The target, a bacterial FAS1-like dehydratase domain-containing protein: MKTPILKDKNGLQIMGVGLHWNDVEVGDRFRTLGKTITEADIAMYVAAVGMVEEMFTNVEYIKEVSVIGSRPVPGSLVFCTAEGLLMQSTMQRTGMAFLEADVKVHKPTTAGDTIHVECEVVEARATSKADRGLLRTSNKVVNQRGEVVLTYNPLRMVKTRPAA

The starting design, an 87-residue minibinder: MRVKLTATDKKGKERSKTYIFSPNASGSDEEYEAWKKYMKEDFGFDDDEEEEKLIKGQPIIFWRLAKAFAEFFYAAGYGNIDELLSR

Predicted complex (target, then binder):
């Protein structure tokens, strides 16, 4: 796995650049930092997408019907949070498109849970265009208890590493 | 974008649905056919204009995916979340 390199027109190294498709090889593994999903995250998300349901907005109702007693995280928010963690760590300036994935939800997530994403490269190949390639990873979204709560295998269009 | 969502329902049956979002906002059979051409033989981006639309359309496509994800999860009979909600 090669360290990503990008410099501006004045020769300054740009920090935080993501992976190019040819910075990695099949079998390479990596993970993101973690993020705790808070009740504020849930509230902002459900308001933004219009999922304003009592299960997400009424803590007294949640106490009545929830086995865990904590506010549930929508499965789509778990997925979006995982993508955010990957975007900030692996796709800055290098990610071009999300093309396809199989997504499976395995376990529930509730407010206060911390997740990170563990990835293994399963495909990294050139396209007919020299400036981009295809990258597929096998992703596990893992909580603070070591449980896999969601898996997916995104195929992405990703920029080619600049020539030196 | 092509996404297959999978969840296990209350009866233990695995349910899945594939969603396809082309770069066009129409949602028509035409959009579906253009997507198939785009995906032709695993990626063949033969048309620069369609490829640019796909790249530029990513924010809208992710919004549509988030909605489809929510709808699928409720329709699939509530796998993991049902166990939290059904007390």

The site combines a strand edge with a largely hydrophobic surface. The binder's first strand pairs with that edge, its R2, K4 and T6 making backbone hydrogen bonds to target L99, A101, V103 and V105. Its first helix runs from target K129 and R132, past F98 and F79, to M51 and E53, and its C-terminal segment reaches target M55, I68 and P108.

All structures and changes in binding described here are computed predictions, with nothing measured at the bench.

## Trial 1: K4N

K4N, in the binder's first strand, is predicted to be tolerated. Like lysine, asparagine packs against target D102 and keeps the backbone hydrogen bonds to target A101 and V103. Strand pairing uses main-chain atoms, which probably explains why a shorter, uncharged side chain serves equally well. The starting design remains the best design so far.

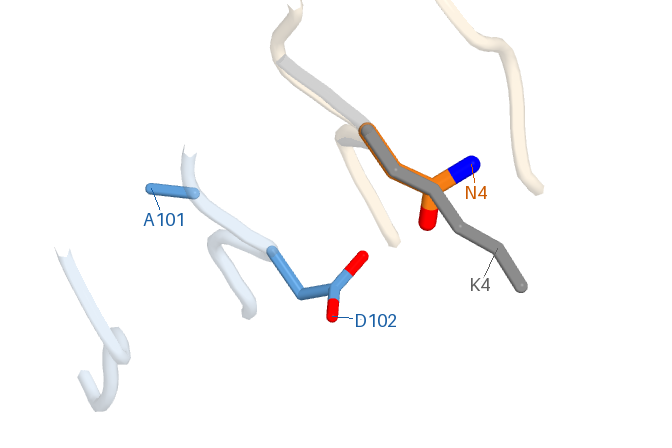
K4N beside target A101 and D102, with the old side chain in gray, the new one in orange and target residues in blue. Here and below, any dashes link polar atoms that lie close in one sampled model; the text goes by what most predictions agree on, which may be fewer bonds.

## Trial 2: R87K

At the binder's C-terminus, R87K leaves predicted binding about the same and is not kept. Arginine rests against target V65, whereas lysine, though also positive, finds no lasting partner. Elsewhere, binder I81 gains target M55 while binder N80 loses its packing on target K107 and P108. The terminal side chain's contact seems dispensable in this design.

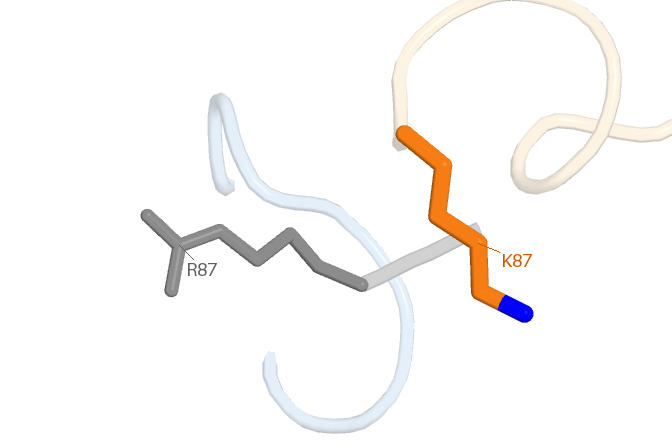
R87K, with the old binder superimposed on the new pose and no target residue near enough to draw.

## Trial 3: L54W

L54W, in the binder's first helix, is predicted to be neutral. Leucine only grazes target L99, and tryptophan, despite its bulk, merely brushes target A97, F98 and L99. A larger hydrophobic group generally helps when it fits snugly against something, and this ring apparently does not. Leucine stays.

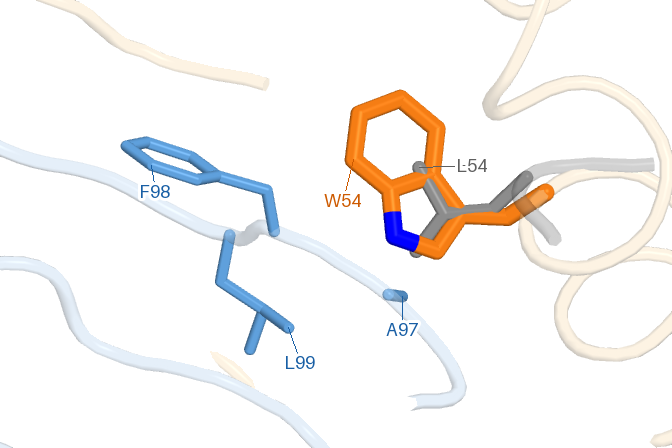
L54W near target A97, F98 and L99.

## Trial 4: F45K+F62D

F45K+F62D brings a predicted loss and is set aside. In a binder loop, F45 lies against target L99 and M157, while F62 in the first helix meets target F98. After the mutations, the lysine only skims target S128, the aspartate has no stable contact, and the binder shifts on the target. Putting charges where aromatic rings covered hydrophobic surface is a plausible cause, but the pair does not reveal each mutation's share.

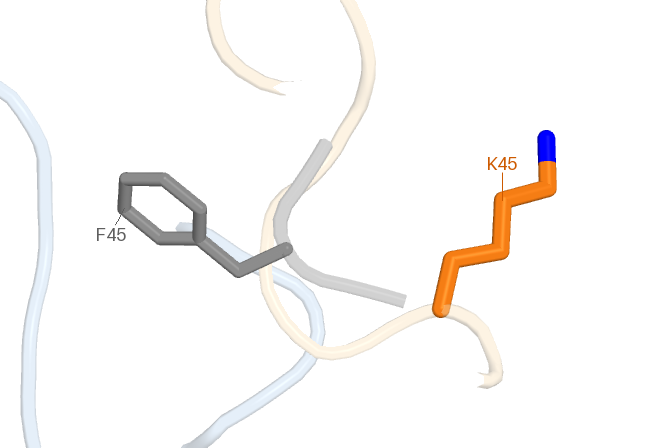
F45K, with the old binder overlaid on the new pose and no target residue within drawing distance.

## Trial 5: F62K

F62K alone is predicted to be tolerated, though it is not carried forward. The ring's packing against target F98 gives way to glancing contacts with target M87 and F98, and binder F45 also loses target L99 and M157. Position 62 thus appears not to require a ring. Lysine's long hydrocarbon stem may suit this surface better than a short aspartate, so the previous loss could still come from F62D, F45K or both.

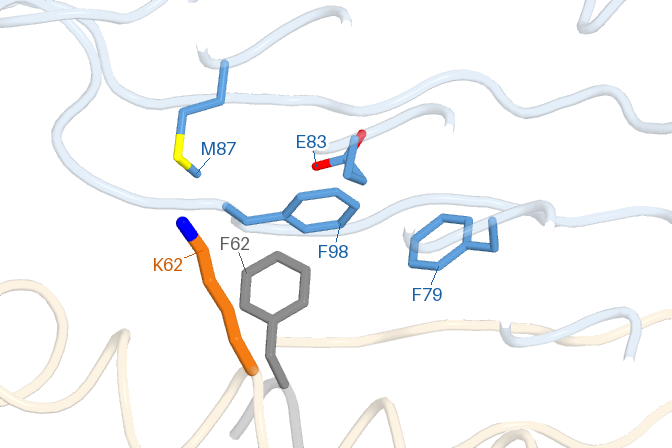
F62K among target F79, E83, M87 and F98.

## Trial 6: L85W

Predicted binding hardly moves with L85W, in the binder's second helix. Leucine contacts target M55, but tryptophan settles against target I68 and P108. Meanwhile, binder L84 loses its packing on target I68, and binder N80 on target K107 and P108. This looks like an exchange of contacts with no net benefit, and the starting design stands.

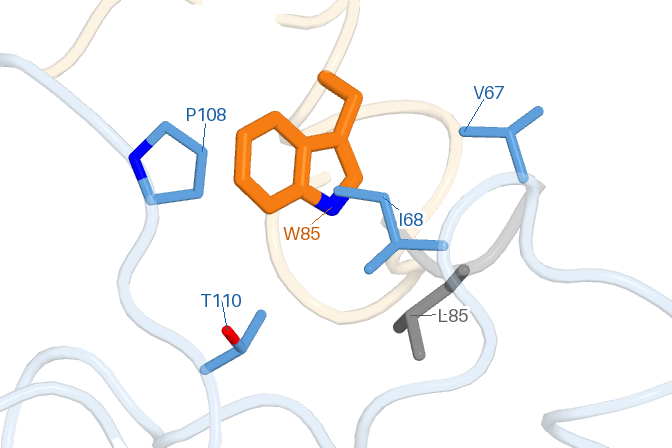
L85W with target V67, I68, P108 and T110, the old binder superimposed on the new pose.

## Trial 7: F69M

F69M, in the binder's first helix, gives a predicted gain. Phenylalanine touches target G75, S76, F79 and V103, and methionine retains S76 and F79. Elsewhere, binder Y78 gains target M55 and binder L85 gains target S66, while binder F45 loses target L99.

The improvement comes despite a smaller footprint at the mutated position. One reading is that methionine, hydrophobic but flexible, lets the helix settle more comfortably than a rigid ring does. This variant becomes the best design so far.

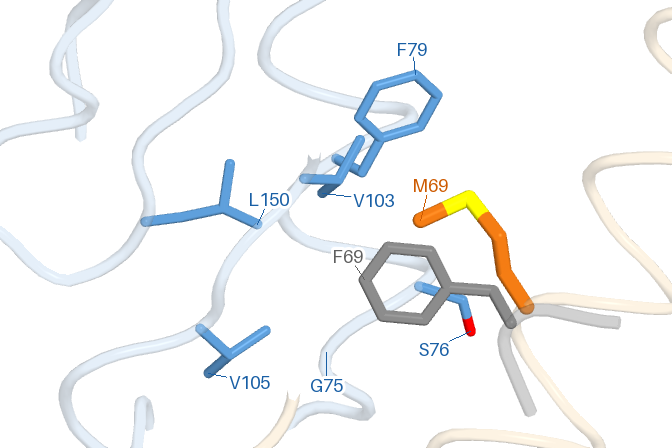
F69M among target G75, S76, F79, V103, V105 and L150.

## Trial 8: A70M+S86V

Added to the F69M design, A70M+S86V is predicted to make little difference. In the binder's first helix, A70 touches only target M51, whereas methionine also reaches target Y45, V49, F56 and P74. In the second helix, valine keeps the main-chain hydrogen bond to target V65 but cannot make the one serine's hydroxyl supplied. The effects may cancel, or both may be small. Neither mutation is kept.

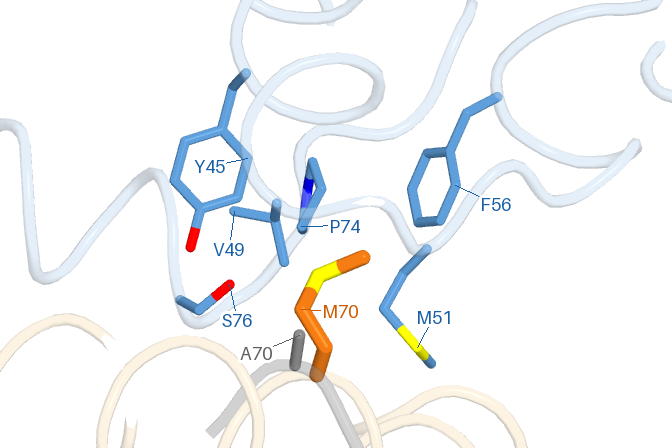
A70M surrounded by target Y45, V49, M51, F56, P74 and S76.

## Trial 9: Q58S+R87L

Q58S+R87L is predicted to be damaging. Q58, in the binder's first helix, packs against target A97 and hydrogen-bonds to the backbone of target F98. The shorter serine loses that bond and only brushes target M96 and A97. Binder R87, which in the current design forms a salt bridge with target E53, becomes a leucine that scarcely reaches target P108.

Either lost polar interaction could account for the result. The neutral R87K trial does not settle the matter, because it kept the charge and began from a design without this salt bridge. Both mutations are dropped.

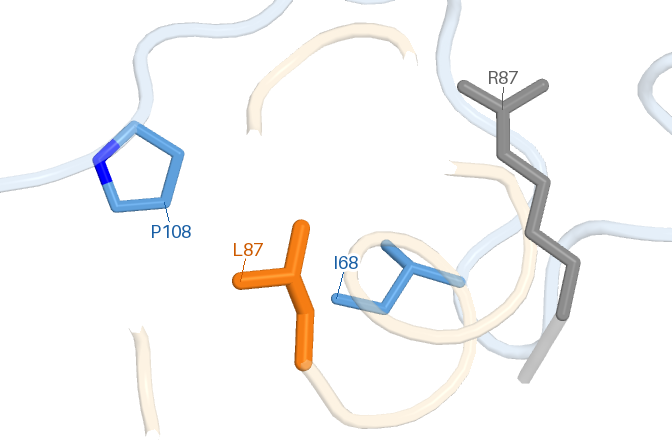
R87L near target I68 and P108, with the old binder overlaid on the new pose.

## Trial 10: L65Y

A predicted loss follows from L65Y, in the binder's first helix. Both side chains pack against target F79, so the local contacts do not explain it. Farther along the helix, binder A70 loses target M51 and binder Y74 gains target F56, suggesting that the bulkier tyrosine may nudge the helix. The F69M design remains the best design so far.

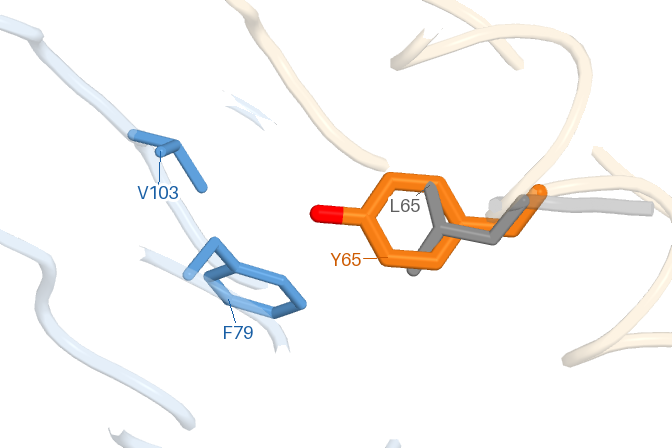
L65Y beside target F79 and V103.

## Trial 11: E51V+I81Y

E51V+I81Y is predicted to be tolerated and is not adopted. In the binder's first helix, valine keeps glutamate's contact with target M157 but gives up the salt bridges to target K129 and R132. In the second helix, tyrosine keeps isoleucine's contact with target P72 and trades target M55 for P108. Neighboring binder E52 now pairs with target R132, which may cushion the removal of E51's charge.

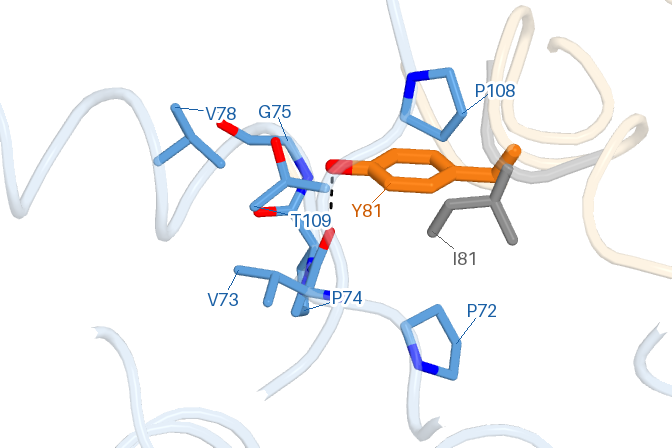
I81Y with nearby target residues, including P72, P74 and P108.

## Trial 12: N80D

N80D, in the loop between the binder's helices, produces no appreciable predicted change. Asparagine hydrogen-bonds to the backbone of target V105 and H106 and leans on target K107. Aspartate lacks the amide donor and simply packs against target V105. Those hydrogen bonds therefore seem to contribute little, and the best design so far is unchanged.

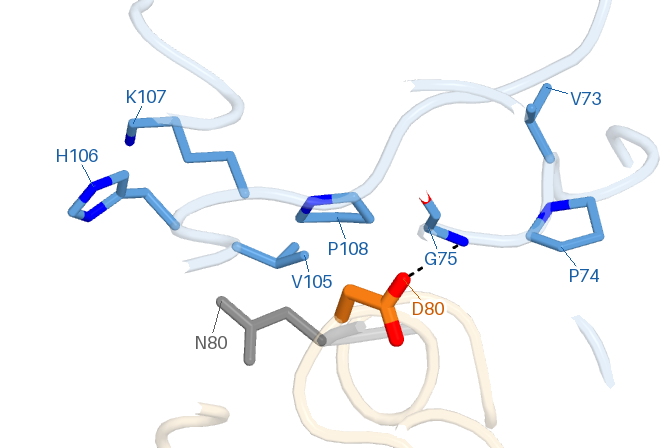
N80D near target residues including V105, H106, K107 and P108.

## Trial 13: F43L+A66I

F43L+A66I is predicted to be advantageous. In a binder loop, F43 contacts target L99, E100 and L155, and leucine retains only L99. In the first helix, A66 hardly reaches target Y45, S76 and C80, whereas isoleucine packs against target Y45, F79 and C80. Binder Y38 also gains a hydrogen bond to target E100, and binder F45 meets target L134.

Filling a hydrophobic gap at position 66 is an appealing explanation, but the loop rearranges too, and neither mutation is tested alone. Both join F69M in the best design so far.

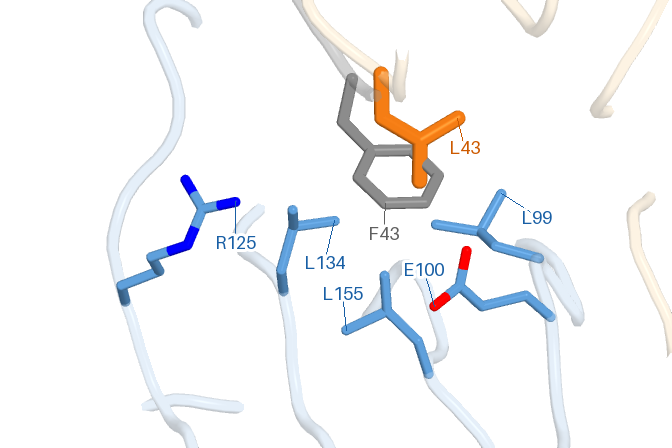
F43L with target L99, E100, R125, L134 and L155.

## Trial 14: R2E+A70L

The prediction for R2E+A70L is about level with the best design so far, and the pair is not kept. In the binder's first strand, glutamate replaces a salt bridge to target E100 with a close approach of like charges, yet the backbone bonds to target L99 and A101 persist. Leucine at binder position 70 adds target V49 to alanine's contact with M51. Strand pairing may matter more than the charge, or the extra packing may offset some repulsion.

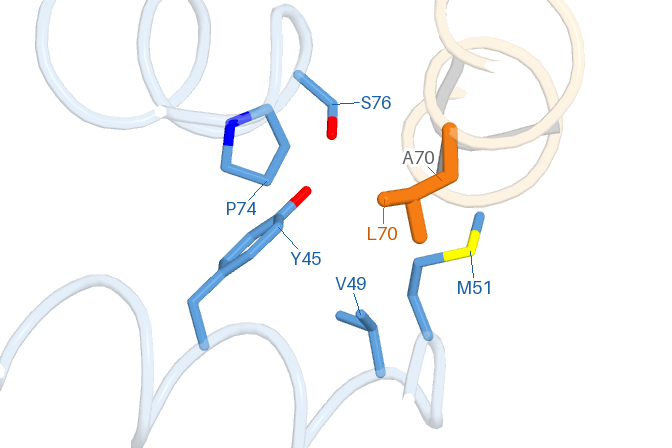
A70L among target Y45, V49, M51, P74 and S76.

## Trial 15: A70N

A70N is predicted to be tolerated. Asparagine keeps the contact with target M51 and adds hydrogen bonds to target Y45 and S76, while binder I66 loses target Y45. A polar group must shed water to bond at an interface, which may leave little net reward. With methionine and leucine also accepted in paired mutations, position 70 looks permissive. Alanine stays.

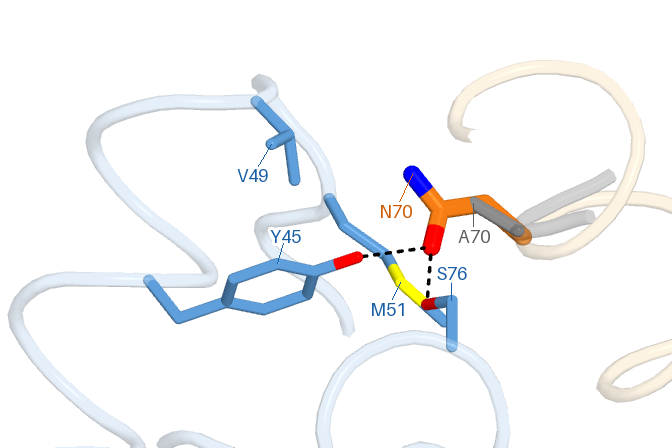
A70N beside target Y45, V49, M51 and S76.

## Trial 16: Y78H

Y78H, near the end of the binder's first helix, yields a predicted gain and is kept. Tyrosine hydrogen-bonds to target E53 and packs against target F56, while histidine rests on target M55 instead. The smaller ring may fit this end of the site more easily, although the contacts alone do not show why the exchange is favorable.

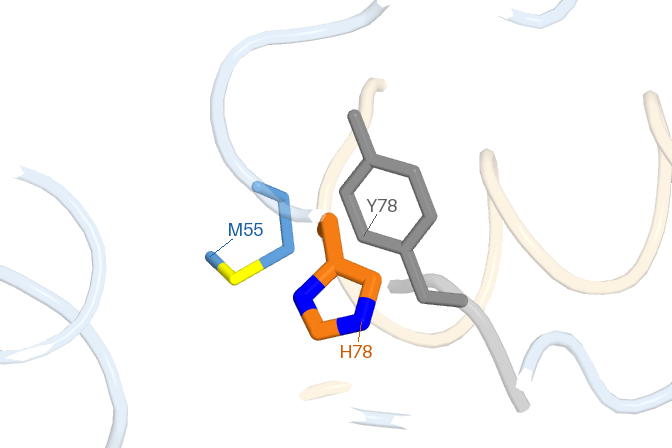
Y78H beside target M55, with the old binder superimposed on the new pose.

## What this target wants

The best design overall carries F43L+A66I+F69M+Y78H, a large predicted gain over the start, and its interface is modelled with confidence.

Its sequence: MRVKLTATDKKGKERSKTYIFSPNASGSDEEYEAWKKYMKEDLGFDDDEEEEKLIKGQPIIFWRLIKAMAEFFYAAGHGNIDELLSR

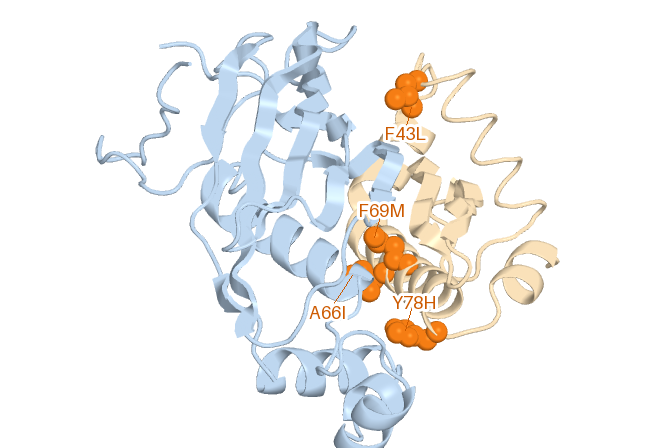
The whole final complex, with the target in pale blue, the binder in pale orange and side chains that differ from the start as orange spheres.

The predictions favor a binder that pairs a strand with target L99 through V105 and lays a helix across the adjoining hydrophobic surface. Binder positions 2, 4 and 6 supply the backbone pairing, which survives the side-chain changes tried at 2 and 4.

Along the helix, the favored side chains are hydrophobic and of moderate size: leucine at 65 against target F79, methionine at 69 against target S76, F79 and V103, and isoleucine at 66 against target Y45 and C80, the last supported only together with leucine at loop position 43. Histidine is preferred to tyrosine at 78, next to target M55. Glutamine at 58, bonded to the backbone of target F98, is prudent to retain.

The predictions argue against tyrosine at binder position 65, phenylalanine at 69, and the combinations F45K+F62D and Q58S+R87L. They show no clear reward for extra bulk at 54, 70, 81 or 85, suggesting that how the helix fits matters more than how many target residues it touches.